# Designing a minibinder against a bacterial DUF1572 protein

A glutamate on a helical face of the target, a bacterial DUF1572 family protein, sits among a lysine, two tyrosines and a phenylalanine from the starting 69-residue minibinder. All structures and binding outcomes here are computed predictions, not measurements.

Target: MVDVAEQLRSECVRRLKESEDRIVKCLGLLSEEQVWRRANAHVVSVGNLVLHLCGNVGQWITSTLGNVPDQRTRDAEFEEQGPLATAELSDRLSRVLISAREVIMQLPPEGFARKWKVQGFEESGTAILLHVVEHMSYHTGQITLHTKLLLDIDTGYYAAKDLNAKG

Starting binder: SRMDEVFGDSPEKYEFAEKVYDRLMNGDRSMSAAEFRAAKAAFMAENGLSEDDYYAFMSDALDALEEEQ

Here is the predicted structure of the unmutated complex.
Amino acid sequence: MVDVAEQLRSECVRRLKESEDRIVKCLGLLSEEQVWRRANAHVVSVGNLVLHLCGNVGQWITSTLGNVPDQRTRDAEFEEQGPLATAELSDRLSRVLISAREVIMQLPPEGFARKWKVQGFEESGTAILLHVVEHMSYHTGQITLHTKLLLDIDTGYYAAKDLNAKG
Amino acid sequence: SRMDEVFGDSPEKYEFAEKVYDRLMNGDRSMSAAEFRAAKAAFMAENGLSEDDYYAFMSDALDALEEEQ
């Protein structure tokens, strides 16, 4: 018998890890100055985006689904200008994502359909998981674009894979 | 080595970190959710770890295990 809840847990965990690896790769390529650089007054830095992801994941998964007190200050994520070491950003991201993946793997079957209150919204557990995975991927794409624009490089996420393969 | 720096001479820390790694990265479901929560709580108590200490340790531990692969 196929266990859809278990498949959803596994896929969410896998997708979050994939996004984390891509972000960490970009952070390893950028200088600290580049991590905090803003292209203009209307864009935020890569550093801001990493802090924003830590806040979103922490609030939506760890606090909401894991019943940990919500202490997120969203505005602070975008006000930060550094200096904050690149290694510290990576460490914060890693710790929040380990916590989140543990919570996802422990989510009981009823937690997926149940409604939760988060950030002023009412969402099912399934909607929360899809939101967080989608939001991670969205900002991973922004971080990747910033990295490519700043460094004029290929980030090589699929270097060992034939993406032209059929079937 | 990174393994020595993270785990030292603690087979108990290594064994627990391996279980978490397998659960999160390799889809190991030998423990139920309830069993995992109990094992995590016991591990934290035995090692005197706060939640913050646990996740700091686990970040280093999972990185070390991943590099070993």
């Amino acid at each position: 018998m196929v266990d859809v809840a278990e498949q959803l847990r596994s896929e969410c965990v896998r997708r979050l890890k994939e996004s984390e690896d891509r972000i960490v790769k970009c952070l390893g390529l950028l200088s600290e100055e580049q991590v905090w650089r803003r292209a203009n007054a209307h864009v935020v830095s890569v550093g801001n985006l990493v802090l924003h992801l830590c806040g979103n994941v922490g609030q939506w998964i760890t606090s909401t689904l894991g019943n940990v007190p919500d202490q997120r200050t969203r505005d602070a994520e975008f006000e930060e200008q550094g200096p904050l070491a690149t290694a510290e950003l990576s460490d914060r991201l890693s710790r929040v994502l380990i916590s989140a993946r543990e919570v996802i793997m422990q989510l009981p079957p009823e937690g997926f359909a149940r409604k939760w209150k988060v950030q002023g919204f009412e969402e099912s557990g399934t909607a929360i998981l899809l939101h967080v995975v989608e939001h991670m991927s969205y900002h991973t794409g922004q971080i990747t674009l910033h990295t490519k624009l700043l460094l004029d490089i290929d980030t090589g996420y699929y270097a060992a894979k034939d993406l032209n393969a059929k079937g | 080595s990174r393994m020595d720096e993270v785990f030292g001479d603690s087979p108990e820390k290594y064994e627990f970190a391996e279980k978490v790694y397998d659960r999160l990265m390799n889809g190991d479901r030998s423990m139920s959710a309830a069993e995992f929560r109990a094992a995590k709580a016991a591990f934290m108590a035995e090692n005197g770890l706060s939640e913050d200490d646990y996740y700091a340790f686990m970040s280093d531990a999972l990185d070390a295990l991943e590099e070993e692969q």

That glutamate is the target's E102. The binder meets the surrounding site with helices 2, 3 and 4 and one loop. Each candidate is built on, and compared with, the best design so far, the incumbent.

## K13L + R37K

K13L + R37K is predicted to bind far better and becomes the incumbent. Binder position 13, in helix 2, has no lasting target contact with either side chain. In helix 3, R37 rests against the target's Q106, whereas K37 only grazes it. Elsewhere, binder L24 gains contact with target E102, and binder R29 hydrogen-bonds to the target's M105 backbone. These additions may help, but neither replacement can be credited alone.

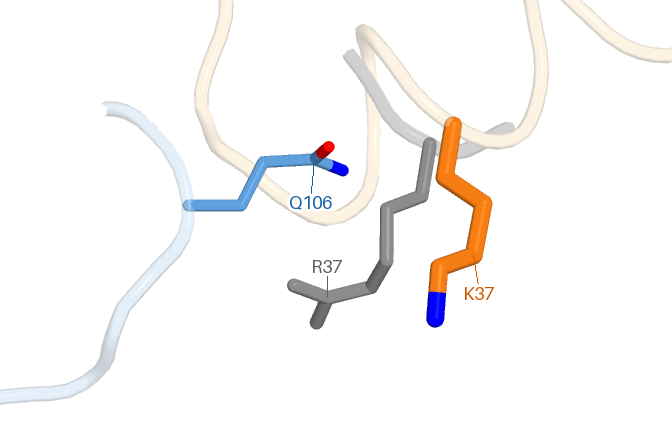
R37K near target Q106, with the old side chain gray, the new one orange and the target blue. These views use one predicted model apiece and draw its polar contacts as dashes; the text counts only contacts that most of the models share.

## M25I + A33H + Y55D

With M25I + A33H + Y55D, predicted affinity falls sharply, and no reliable binding arrangement emerges. In the incumbent, M25 touches target K17, A33 touches Q106, and Y55 lies across R95, I98 and S99 while hydrogen-bonding to E102. Replacing that ring with a short acid beside E102 is a plausible culprit.

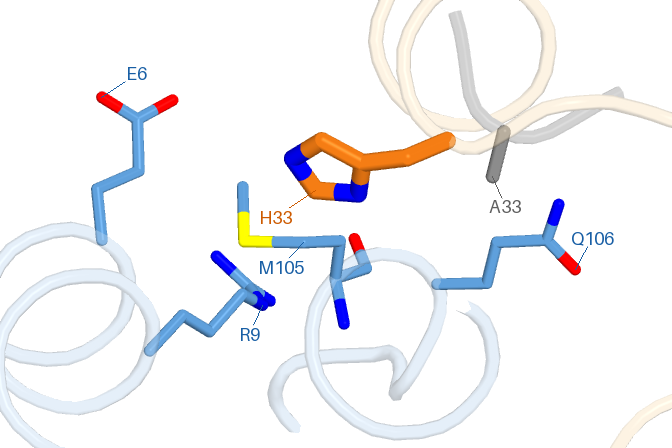
A33H with target E6, R9, M105 and Q106.

## R29M + A33Y

R29M + A33Y is predicted to be very damaging. Methionine in the binder's loop still contacts target E6 and M105, but loses arginine's salt bridge to E6 and its hydrogen bond to the M105 backbone. Y33 still meets Q106. The lost polar bonds may outweigh relief from the like charge of target R9.

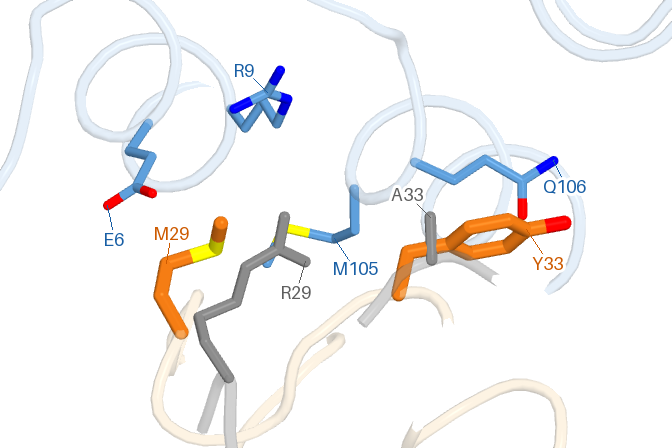
R29M + A33Y with target E6, R9, M105 and Q106.

## A42S

A42S is predicted to be tolerated, with essentially no change, so the incumbent stays. Neither side chain at this helix 3 position engages the target, which probably explains the indifference.

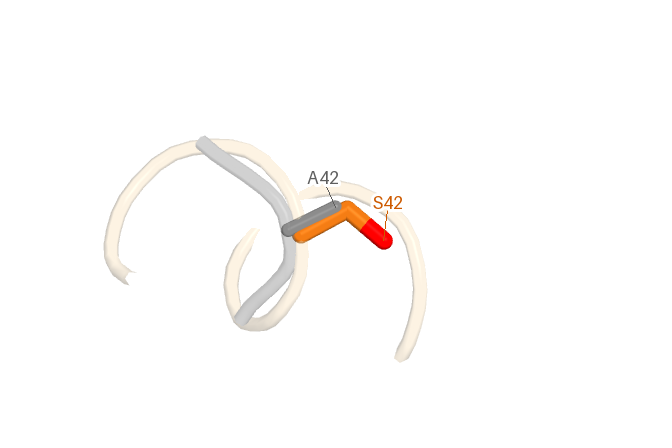
A42S, with no target residue close enough to draw.

## L24F + F36K

Predicted affinity is much lower for L24F + F36K. Originally, L24 lies against target R101 and E102, and F36 against E102. The binder now shifts, and both new residues hydrogen-bond to Q106 instead. Binder M25 also loses target K17, suggesting that the original pair helps seat the whole interface.

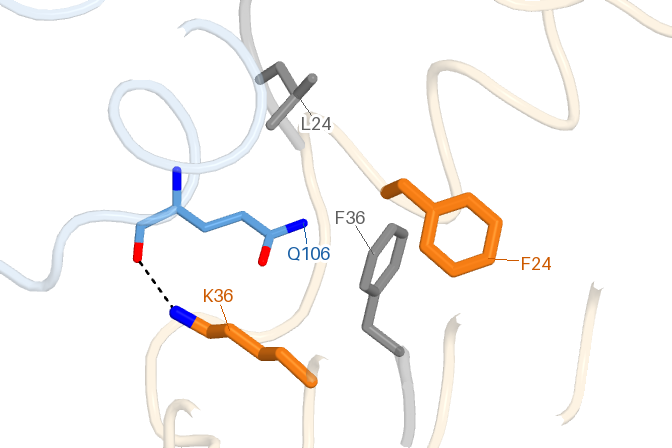
L24F + F36K near target Q106, with the old binder laid onto the new pose.

## L24I + F36E + Y54W

L24I + F36E + Y54W is predicted to bind far worse. I24 reaches target V13, K17 and R101 but leaves E102. E36 trades the ring's contact with E102 for a salt bridge to R101, and W54 keeps only the hydrogen bond to E102. Binder R29 also releases M105. The new salt bridge apparently cannot repay these losses.

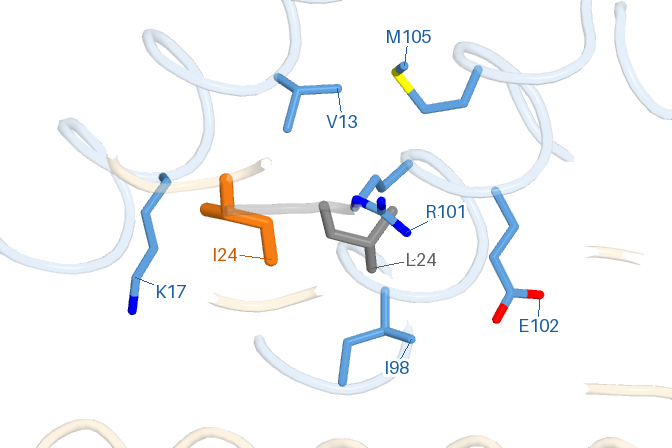
L24I with target V13, K17, I98, R101, E102 and M105.

## A33I + M58L + E66A

For A33I + M58L + E66A, predicted affinity drops steeply. I33 and L58 retain their predecessors' target partners, Q106 and I98. Alanine at the end of helix 4, however, gives up E66's salt bridge to target K17. That is the clearest loss, though altered fit at the other positions could contribute.

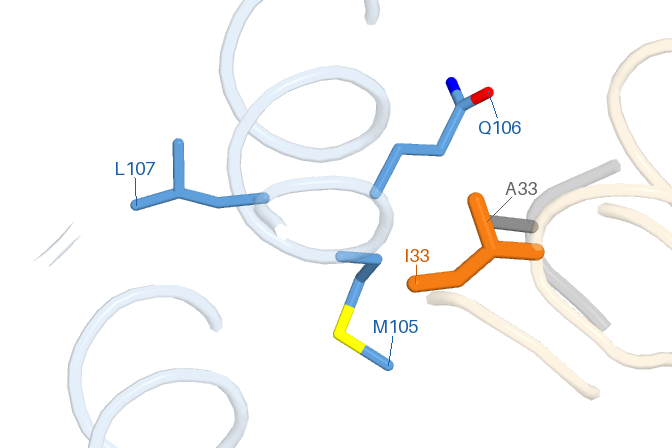
A33I with target M105, Q106 and L107.

## D52Y + Y54K

D52Y + Y54K is predicted to be severely damaging, and the binder cannot be placed with confidence. In helix 4, D52 only brushes target R95, whereas Y54 both leans on and hydrogen-bonds to E102. Lysine complements that glutamate's charge but may be a poor substitute for the ring.

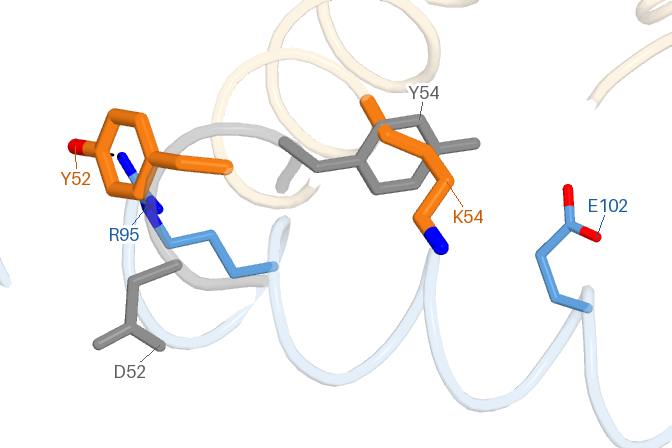
D52Y + Y54K with target R95 and E102.

## A33N + A56Y + L62Y

A33N + A56Y + L62Y has much lower predicted affinity. N33 adds a hydrogen bond to the target's Q106 backbone, Y56 meets R95 more fully than alanine does, and Y62 keeps leucine's contact with I98. Binder Y54 loses its close fit against E102, but otherwise the contacts hardly explain the decline.

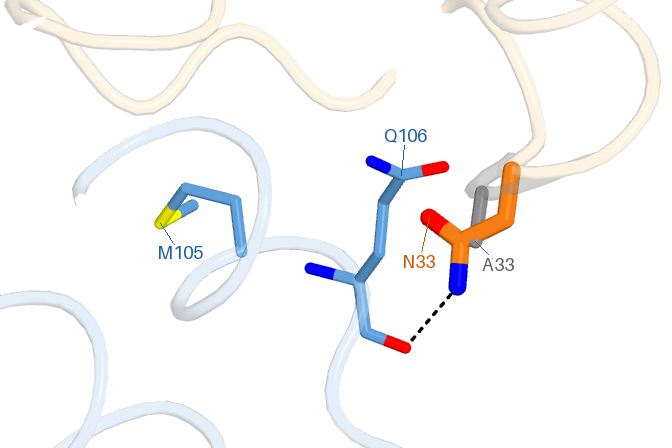
A33N with target M105 and Q106.

## R29Q + Y55F

Predicted affinity falls heavily with R29Q + Y55F, leaving no trustworthy model of the complex. Glutamine lacks the charge that pairs R29 with target E6, and phenylalanine lacks the hydroxyl that links Y55 to E102. Either loss could be responsible.

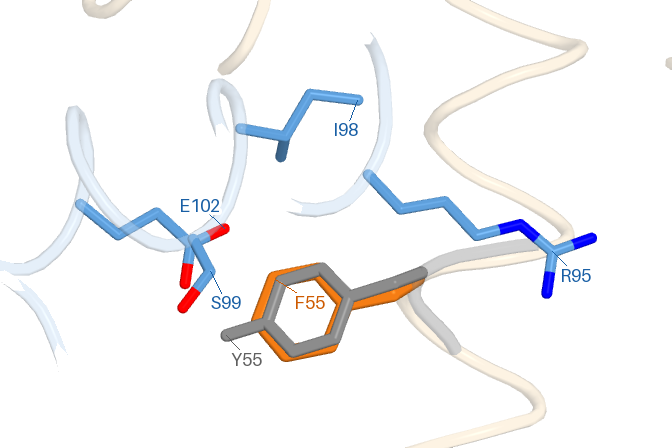
Y55F with target R95, I98, S99 and E102.

## L24F + M58I

L24F + M58I is predicted to bind much worse, again without a dependable placement. The incumbent's L24 fits against target R101 and E102, and M58 against I98. Both replacements remain hydrophobic, so shape may be the problem: one is bulkier, the other branched near the backbone.

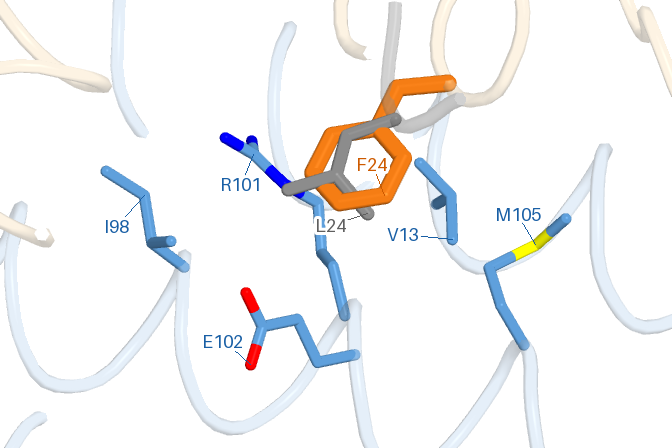
L24F with target V13, I98, R101, E102 and M105.

## E66Q

E66Q alone lowers predicted affinity greatly. The salt bridge to target K17 becomes a neutral hydrogen bond, and binder Y54 loses its close fit against E102. Together with the earlier alanine, this suggests that the charge is worth having despite the target's nearby D21.

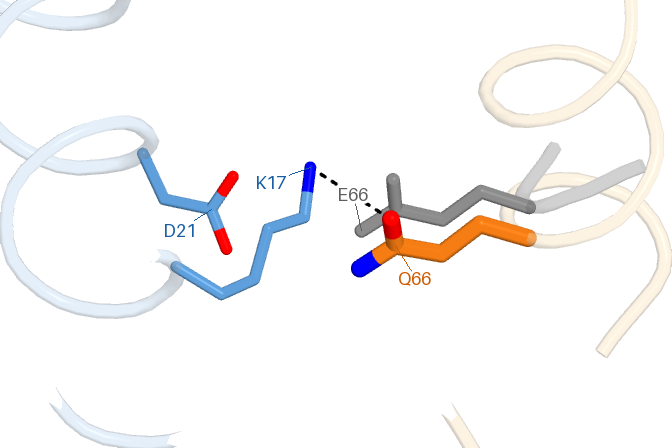
E66Q with target K17 and D21.

## S59R

S59R is predicted to be highly damaging. Serine in helix 4 hydrogen-bonds to target S94, while arginine lies against S94 and D91 and forms a salt bridge with the latter. A short, well-placed hydrogen bond may suit this spot better than a long, flexible charged side chain.

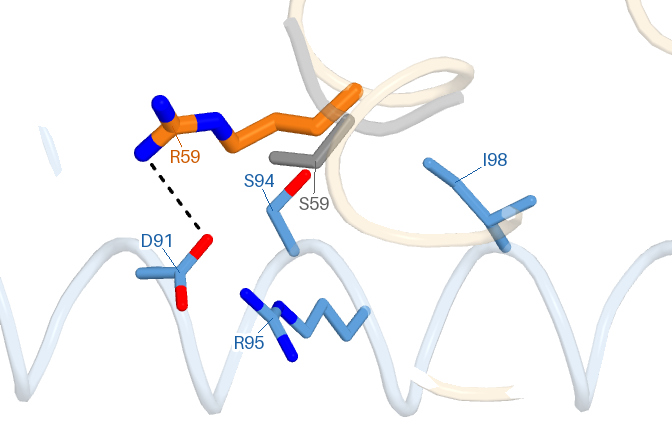
S59R with target D91, S94, R95 and I98.

## K19I

K19I is predicted to be advantageous and becomes the incumbent. This helix 2 position has no persistent target contact before or after, so the interface offers no explanation. Isoleucine might stabilize the binder's own fold.

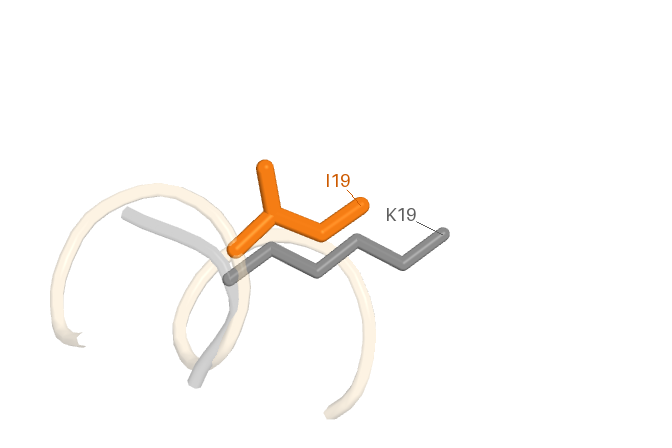
K19I, with no target residue within drawing range.

## M31E

With M31E, predicted affinity is lower. Neither residue at this loop position holds a target contact, although binder K37 settles against Q106. The contacts leave the loss unexplained; methionine may support the loop that carries R29.

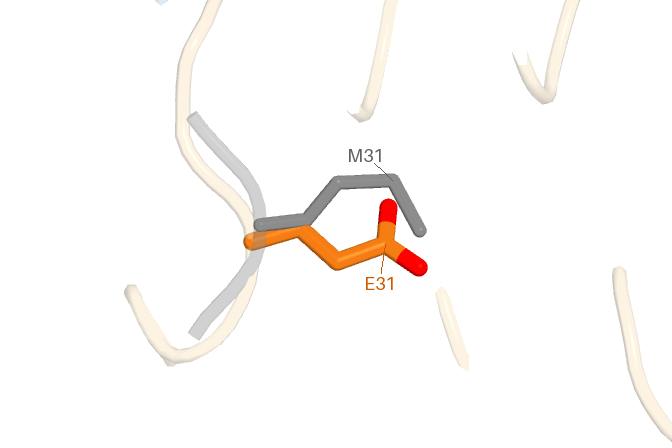
M31E, with no target residue near enough to show.

## E15N + M25E + E51I

Predicted affinity rises with E15N + M25E + E51I, making this the incumbent. Positions 15 and 51 stay clear of the target. E25, in helix 2, keeps methionine's contact with target K17 and adds a salt bridge to R101, while binder L24 gains a backbone hydrogen bond to R101. An acid suits these basic neighbors, though its contribution is not isolated.

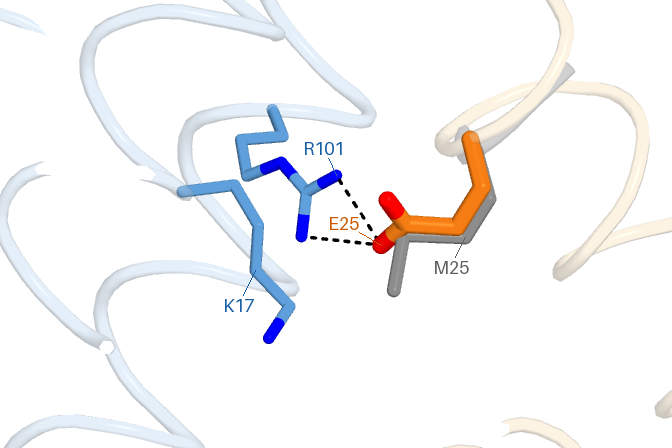
M25E with target K17 and R101.

## K40N

K40N is predicted to bind far worse, with no convincing docked structure. In helix 3, K40 forms a salt bridge with target E102. Asparagine is shorter and neutral, so losing that bridge is the likely cause.

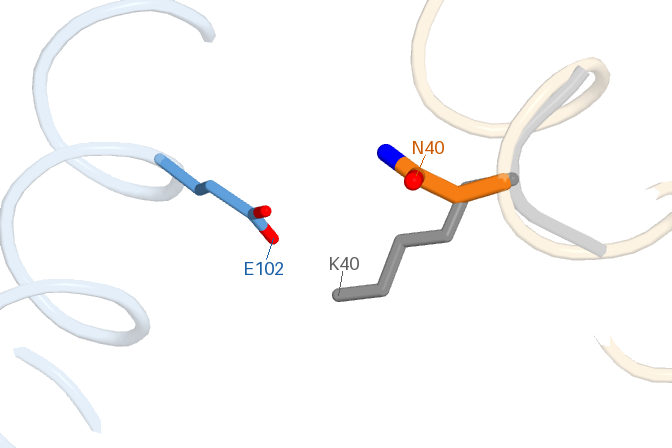
K40N near target E102, with the variant laid onto the earlier design's pose.

## The final design and the target's preferences

The best design carries K13L + E15N + K19I + M25E + R37K + E51I. It is predicted to bind far better than the start, with a confidently modelled interface.

Final binder: SRMDEVFGDSPELYNFAEIVYDRLENGDRSMSAAEFKAAKAAFMAENGLSIDDYYAFMSDALDALEEEQ

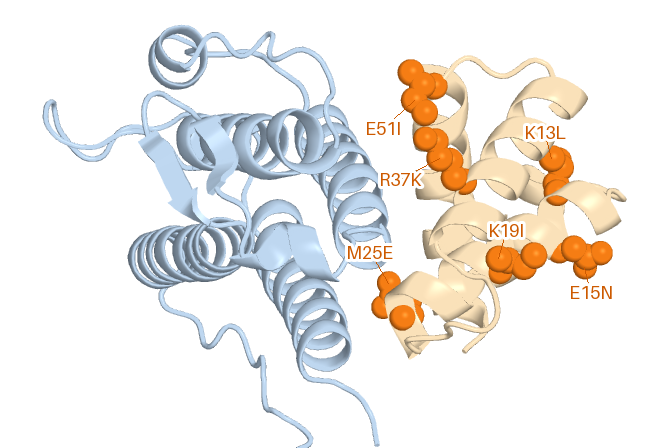
The final complex, with the target pale blue, the binder pale orange and side chains that differ from the start as orange spheres.

The predictions favor surrounding target E102 with a positive charge at binder position 40, tyrosine hydroxyls at 54 and 55, and hydrophobic L24 and F36. Binder M58 and L62 cover target I98, and small S59 hydrogen-bonds to S94. Further charge pairs link binder R29 to target E6, E66 to K17, and E25 to R101.

Single replacements give the firmest warnings: avoid neutralizing binder K40 or E66, putting arginine at 59, or making 31 acidic. Enlarging A33 or altering L24, R29, F36, M58 or the tyrosines also fares badly in the predictions, but only in combinations, so individual blame is uncertain. An added salt bridge does not guarantee a predicted gain, while positions away from the target, such as 19, can supply one.